Target, a DUF538 domain-containing protein from land plants: MAEKQGAIVKKGHEEGLKMATSLLEEFGLPLGLLPLANVIEVGFVRATGYMWIMQEKKVEHDFKMISKLVGYSCDINGYIEKKRIKKLSGVKAKEFMMWPPVSEIKVDEAAPGKIHFKSLAGITKTFPVEAFALGQ

Starting antibody Fv: VH: QVKLQQSGAEFVKAGASVKLSCKTSGYNFLRHDIHWVKQSPGQGLEWIGEIIPGVGEANYNQKFKGKATLTVDKSSSTAYMHLNSLTSEDSAVYYCTSYYEPDFSWGQGTTVTVSS VL: DIELTQSPLSLPVSLGDQASISCTSSQSLLLDGGDSSLHWYLQKPGQSPKLLIYTVSKRFSGVPDRFSGSGSGTDFTLKISRVEAADLGIYFCSQLSFGPITFGGGTKLEIK

A model of the two together, with the target as the first chain:
Amino acid sequence: MAEKQGAIVKKGHEEGLKMATSLLEEFGLPLGLLPLANVIEVGFVRATGYMWIMQEKKVEHDFKMISKLVGYSCDINGYIEKKRIKKLSGVKAKEFMMWPPVSEIKVDEAAPGKIHFKSLAGITKTFPVEAFALGQ
Amino acid sequence: QVKLQQSGAEFVKAGASVKLSCKTSGYNFLRHDIHWVKQSPGQGLEWIGEIIPGVGEANYNQKFKGKATLTVDKSSSTAYMHLNSLTSEDSAVYYCTSYYEPDFSWGQGTTVTVSS
Amino acid sequence: DIELTQSPLSLPVSLGDQASISCTSSQSLLLDGGDSSLHWYLQKPGQSPKLLIYTVSKRFSGVPDRFSGSGSGTDFTLKISRVEAADLGIYFCSQLSFGPITFGGGTKLEIK
Repeated sequence: MAEKQGAIVKKGHEEGLKMATSLLEEFGLPLGLLPLANVIEVGFVRATGYMWIMQEKKVEHDFKMISKLVGYSCDINGYIEKKRIKKLSGVKAKEFMMWPPVSEIKVDEAAPGKIHFKSLAGITKTFPVEAFALGQ
Repeated sequence: QVKLQQSGAEFVKAGASVKLSCKTSGYNFLRHDIHWVKQSPGQGLEWIGEIIPGVGEANYNQKFKGKATLTVDKSSSTAYMHLNSLTSEDSAVYYCTSYYEPDFSWGQGTTVTVSS
Repeated sequence: DIELTQSPLSLPVSLGDQASISCTSSQSLLLDGGDSSLHWYLQKPGQSPKLLIYTVSKRFSGVPDRFSGSGSGTDFTLKISRVEAADLGIYFCSQLSFGPITFGGGTKLEIK
């Protein structure tokens, strides 16, 4: 894939999870945002911000503080930058009876205690960043 | 068994404010969002917004931003909607609802009548 | 915001008639996997809306099989094969997944 050119790649759960967590920390995103289970591979292209995550099985995670169910596919990809992941693929948030895909996640610059999830349908939902802290 | 009991009818003058209540019972208040819906004369339905009870975070229909403010009191399992700067356009029946897939449980509605 | 347009606005019938109600969305309600986010409610006088059909064609618990829903993407239909007195009221289509929750303008099913 042209998008993966020049990537740093970590294989296996321990090294992959460590890299994914380090990327979230470096870019100012909550460390529990991506609750990965059995990571096969994580890649990151520093020149573009392109990242991908491969895991053995999809994960459905209940963020208990806000009572929201979020699905993480076997293949997640997007572009990570300061306080934002854009063009996100492989993440879906349960809304009523459906699972609209999440296209962007952004920590609010003006109100840094808030984080926004944008769906492909254009809906933006706002939550406290604490809901996505590690261990949540 | 889920019950949403809304406050009584309101008869208010234009320019005033009103605070509507929605007391819930029969379920875990903190696990289910509360939504508010306006039903105008002629039976039109408009979603006003929702509130996440555990954290008090609200999300609004843009049309109602600045008009409606949603809050909760966790200790009494009660949701509130404050409507400000009332006009005759605000005369309607207001419902609170709580979502249980695939359906909503609805309160009985509160009628607000705004006089000039 | 998704606009839902219902037709007709008023549908006078005789008991035992077939009734058909249309709902058209300003944008596709189709999600990946082929499901469309379109739901049907009945509001009887003095009551809140009650769910009839969810996800286009799935009948809610206790809804008789004379109610059926169909459609995909932008065009949806609710059919009642034999109208009974209990079916009278206002029917709304609604979408719950694309922007703010929105409702169709309603179709009043009433006796001729």

Binder residues carry an HC (heavy chain) or LC (light chain) label, unlabelled residues belong to the target, and numbering runs sequentially along each chain. The structures and binding effects here all come from computation, with nothing measured.

The site spans several strands and their adjoining loops. In the starting model, CDR-H3 and the LC gather around the hydrophobic F96, M97 and M98, while CDR-H2 lies against M65, I66, F127 and P128. HC side chains form salt bridges with D62, K68, K94, K114 and K125.

With G to L at LC position 99 installed, the binder is predicted to be far inferior. This CDR-L3 glycine only grazes I123, and the mutant has no reliable docked structure. The loop may need glycine's small size or backbone freedom.

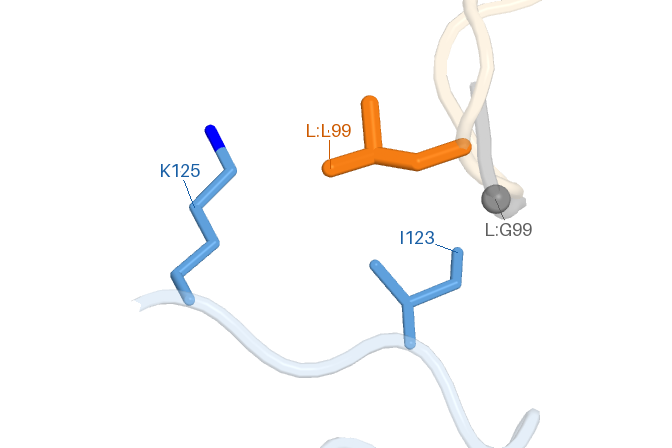
G to L at LC position 99 near I123 and K125, with the old side chain gray, the new one orange and target residues blue. These views use one predicted model apiece and draw its polar contacts as dashes; the text counts only contacts that most of the models share.

Modelling D to G at LC position 32 gives severely impaired binding. The aspartate, in CDR-L1, just brushes P101, and without it no convincing complex emerges. So slight a contact does not explain the loss, though glycine could loosen the loop.

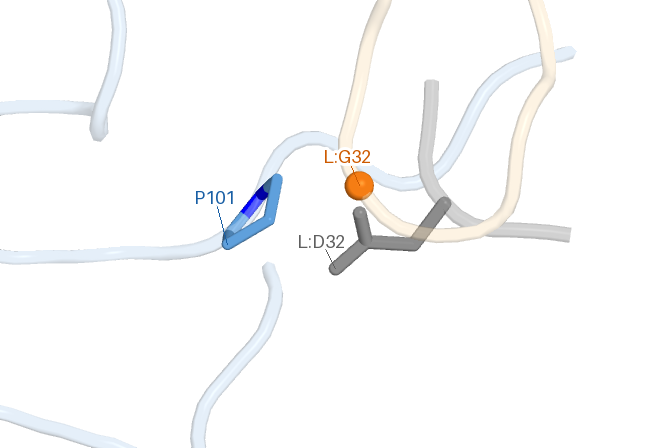
D to G at LC position 32, beside P101.

Together, E to D at HC position 50 and L to T at LC position 31 badly compromise predicted affinity. HC E50 forms a salt bridge with K125, LC L31 rests on M98, and the mutant cannot be placed with confidence. Aspartate has less reach and threonine less greasy surface, so either could be responsible.

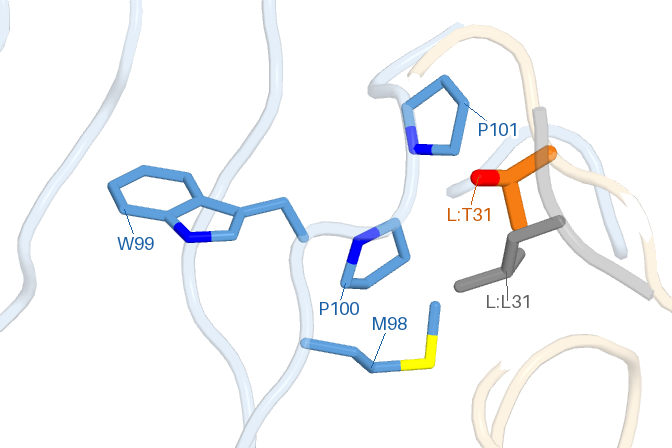
L to T at LC position 31, with M98, W99, P100 and P101.

All told, the mutant with P to I at HC position 102 is expected to bind more weakly. The CDR-H3 proline sits against M97, which isoleucine hardly reaches. HC Y99 gains contacts with F96 and M97, but HC E101 loses its salt bridge to K94. Proline's rigidity probably helps shape this loop.

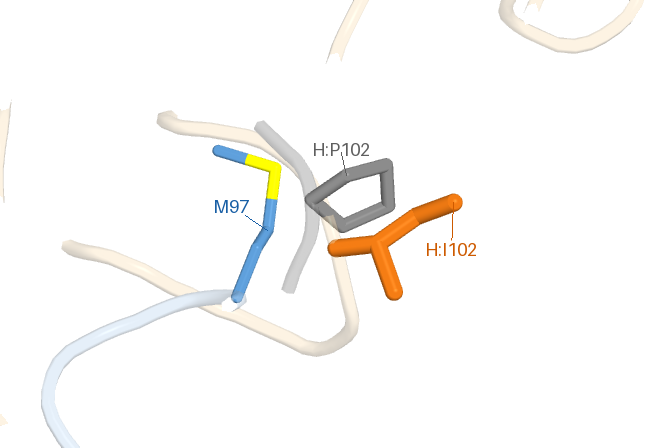
P to I at HC position 102, next to M97.

In silico, E to W at HC position 50 should lower affinity sharply. A bulky neutral ring replaces the CDR-H2 partner of K125, and no dependable pose is found. Alongside the aspartate mutant, this suggests that both glutamate's charge and its length matter.

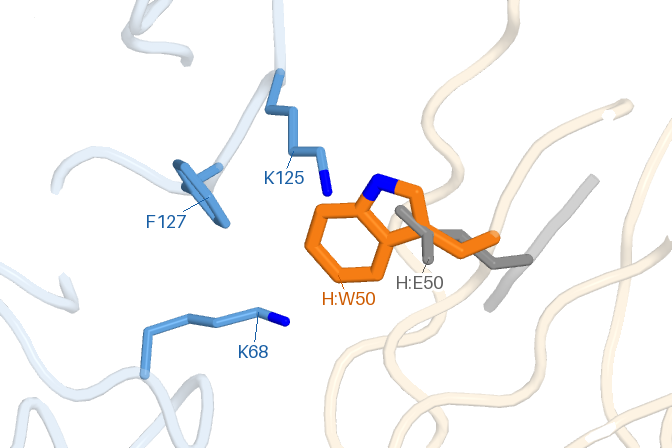
E to W at HC position 50, among K68, K125 and F127.

We next change S to I at LC position 97, and the computed outcome is a large improvement. In CDR-L3, serine meets only M98, whereas isoleucine lies against E95, F96, M98 and P100. LC S37 lets go of M98, but burying more of this largely hydrophobic loop apparently outweighs that. This mutant becomes the current lead.

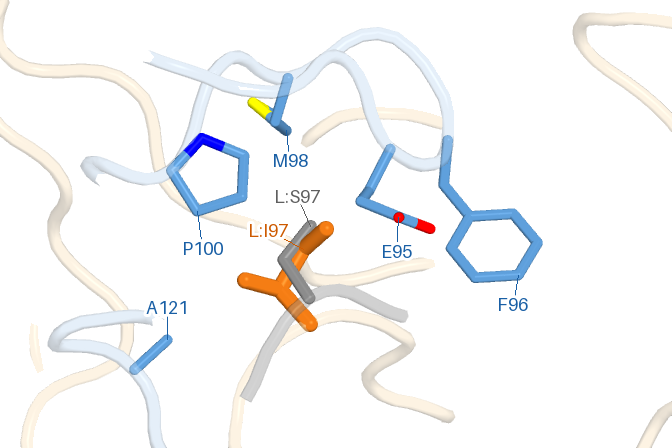
S to I at LC position 97, with E95, F96, M98, P100 and A121.

Carrying V to W at HC position 55, the binder should prove much inferior to the current lead. Valine in CDR-H2 nestles among M65, I66 and P128, and tryptophan trades I66 for F127. Nearby, HC I52 loses its packing on K68, and HC E57 its packing on K114 and T126. The large ring seems to unseat its neighbours.

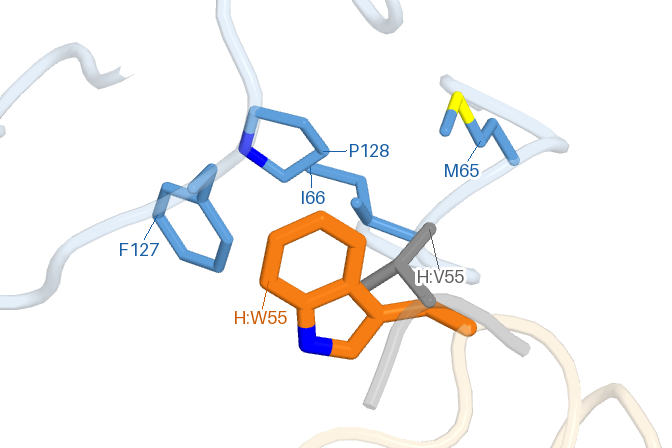
V to W at HC position 55, amid M65, I66, F127 and P128.

For P to H at LC position 100, the model reports improved binding. The CDR-L3 proline scarcely meets I123, while histidine packs against it, and the pose shifts. HC D33 gains a salt bridge to K125, LC D32 gains one to K92, and LC I2 reaches I123. In exchange, HC H35 leaves F96, HC I52 leaves K68, and HC E101 unpairs from K94. The benefit may owe as much to this reseating as to histidine itself, and the mutant is now the current lead.

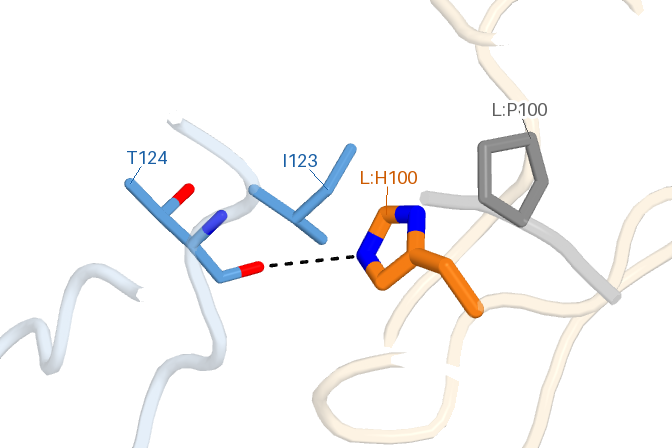
P to H at LC position 100, alongside I123 and T124.

Combining G to N at HC position 54 with E to F at HC position 57 boosts predicted affinity. Where glycine only skimmed M65, asparagine hydrogen bonds to its backbone. Phenylalanine gives up the salt bridge to K114 but packs against it, keeps T126 and P128, and adds F127, although HC V55 slips off I66. Both make chemical sense, but their contributions cannot be separated. The pair is carried into the current lead.

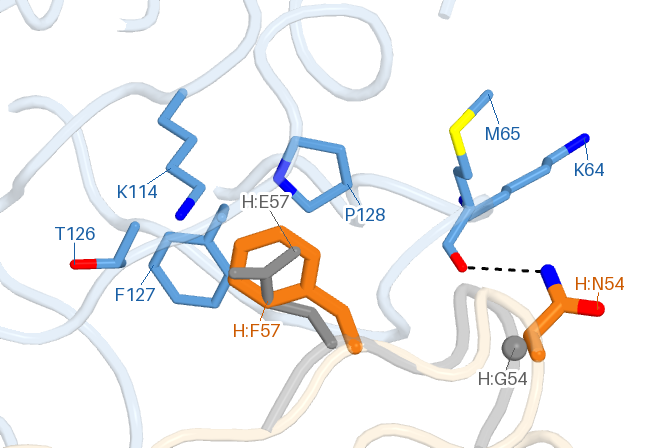
E to F at HC position 57 and G to N at HC position 54, with K64, M65, K114, T126, F127 and P128.

Overall, the mutant with N to V at HC position 54 and V to D at HC position 55 is predicted to bind far more weakly. HC V54 touches M65 but cannot make the side-chain hydrogen bond. HC D55 loses M65 and puts a charge beside nonpolar P128. Either change could be costly.

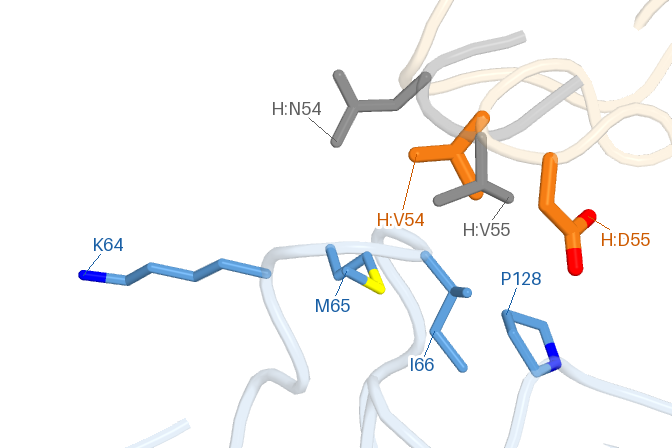
V to D at HC position 55 and N to V at HC position 54, near K64, M65, I66 and P128.

By calculation, V to Y at HC position 55 plus G to W at LC position 99 should reduce affinity greatly. Tyrosine keeps M65 and P128 and adds a hydrogen bond to E130. Tryptophan retains the backbone hydrogen bond to E95 that glycine makes in the current lead, and packs on E95 and F96, while LC L96 loses E95. These mostly richer contacts do not explain the decline, though both positions have already fared badly with larger residues.

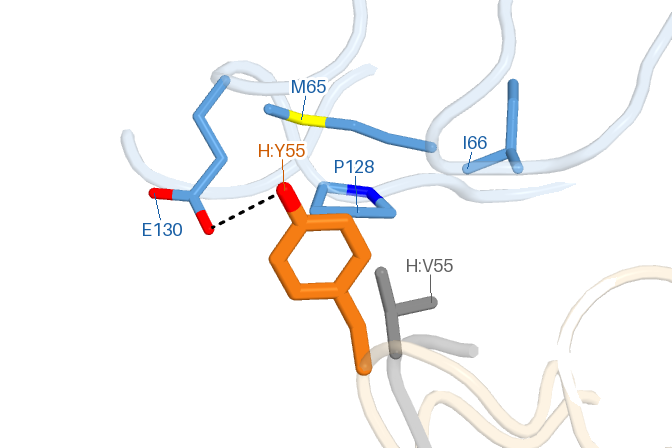
V to Y at HC position 55, with M65, I66, P128 and E130.

Changing Y to L at HC position 99 and I to A at LC position 97 makes essentially no difference to computed binding. The CDR-H3 tyrosine packs on F96 and hydrogen bonds to its backbone, while leucine makes only glancing contact. LC I97, which in the current lead rests on I123, becomes an alanine that just skims E95 and I123. Isoleucine may matter less in the shifted pose, or new contacts from HC L30 to S67 and HC F104 to M97 may compensate. The current lead stays.

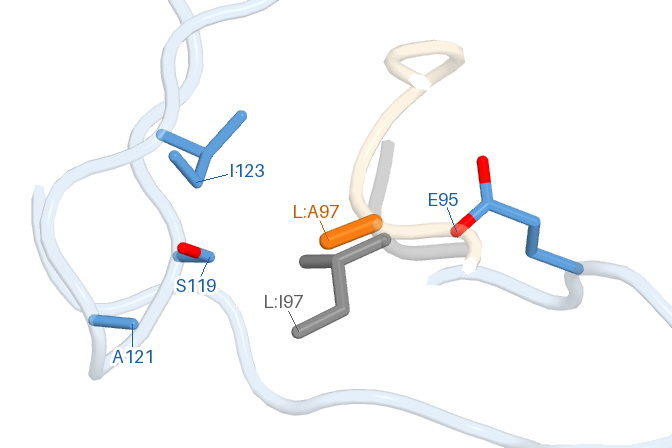
I to A at LC position 97, with E95, S119, A121 and I123.

With F to E at HC position 104 and L to I at LC position 96, we get a binder predicted to be roughly equivalent. Glutamate abandons phenylalanine's contact with F96, while isoleucine preserves leucine's packing on E95 and F96. LC Y54 also leaves F96, but HC E101 regains its salt bridge with K94, perhaps offsetting the losses. Neither substitution is kept.

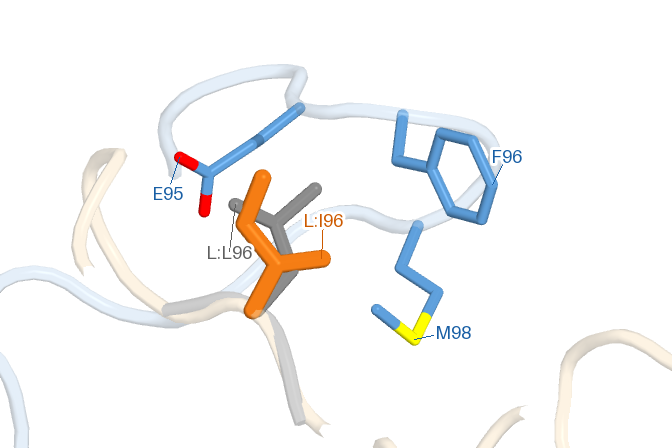
L to I at LC position 96, against E95, F96 and M98.

The model returns nearly unaltered binding for Y to M at HC position 99. Methionine still packs on F96, without the hydrogen bond. HC E101 pairs with K94 and joins HC F104 on M97, while LC D32 loses K92 and P101. The exchanges seem to balance, and the current lead stands.

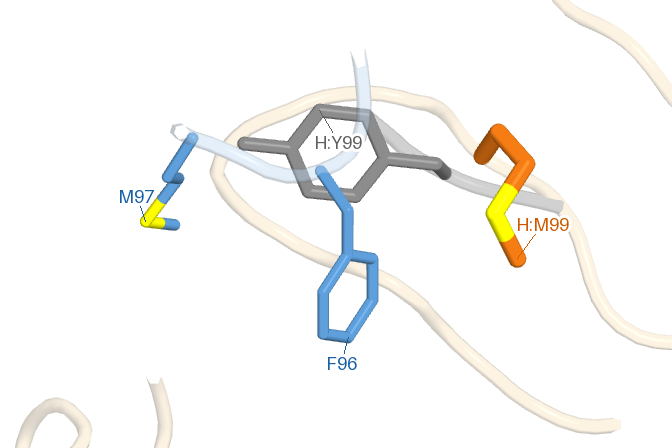
Y to M at HC position 99, beside F96 and M97.

Substituting F to L at HC position 57 largely spares predicted affinity. Leucine loses K114 but covers T126, F127 and P128, suggesting that hydrophobic coverage matters more here than aromaticity. Phenylalanine is retained.

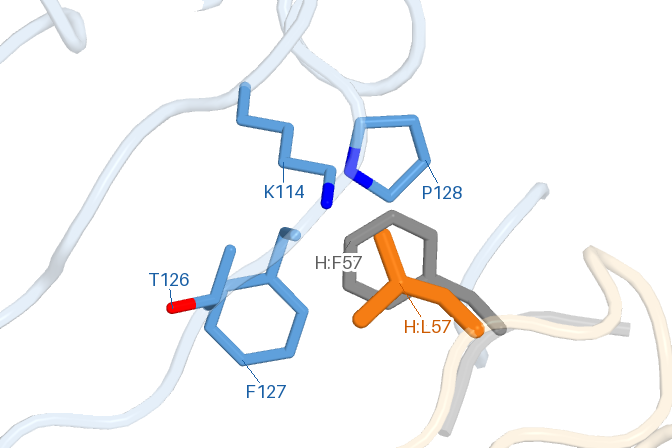
F to L at HC position 57, with K114, T126, F127 and P128.

On balance, the mutant with Y to V at HC position 99 should bind about as well as the current lead. Valine still reaches F96, HC E101 picks up K94, F96 and the M97 backbone, and LC D32 leaves P101. Tyrosine's hydrogen bond again looks dispensable, but valine brings no gain and is not adopted.

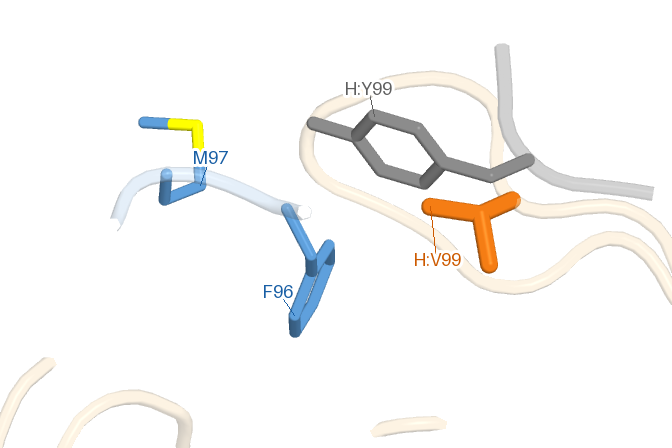
Y to V at HC position 99, near F96 and M97.

The best design therefore carries S to I at LC position 97, P to H at LC position 100, G to N at HC position 54 and E to F at HC position 57. It is predicted to bind far better than the start, with a confidently modelled interface.

Its sequence: VH: QVKLQQSGAEFVKAGASVKLSCKTSGYNFLRHDIHWVKQSPGQGLEWIGEIIPNVGFANYNQKFKGKATLTVDKSSSTAYMHLNSLTSEDSAVYYCTSYYEPDFSWGQGTTVTVSS VL: DIELTQSPLSLPVSLGDQASISCTSSQSLLLDGGDSSLHWYLQKPGQSPKLLIYTVSKRFSGVPDRFSGSGSGTDFTLKISRVEAADLGIYFCSQLIFGHITFGGGTKLEIK

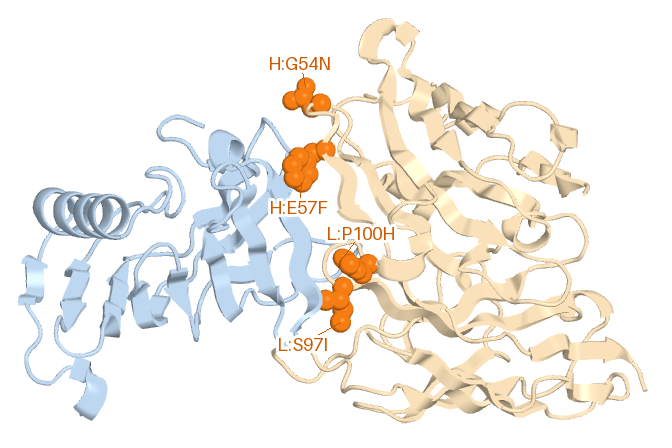
The final complex, with the target pale blue, the binder pale orange and side chains that differ from the start as orange spheres.

For this target, the predictions favor two largely hydrophobic contact areas with acids facing the lysines. CDR-L3 covers the E95 to P100 loop and the strands around I123, with LC F98 packing broadly and LC H100 lying on I123 and hydrogen bonding to the T124 backbone. Isoleucine at LC position 97 helps greatly in the original pose, though it may be replaceable afterwards. In CDR-H2, the models favor asparagine at HC position 54 facing the M65 backbone, a compact valine at 55, and phenylalanine or leucine at 57 over T126 to P128. HC E50 is best kept opposite K125, while HC position 99 accepts varied hydrophobic residues beside F96.

The predictions argue against enlarging LC G99 or HC V55, replacing HC E50, putting glycine in place of LC D32, or swapping HC P102 for isoleucine. More contacts alone do not guarantee better predicted binding.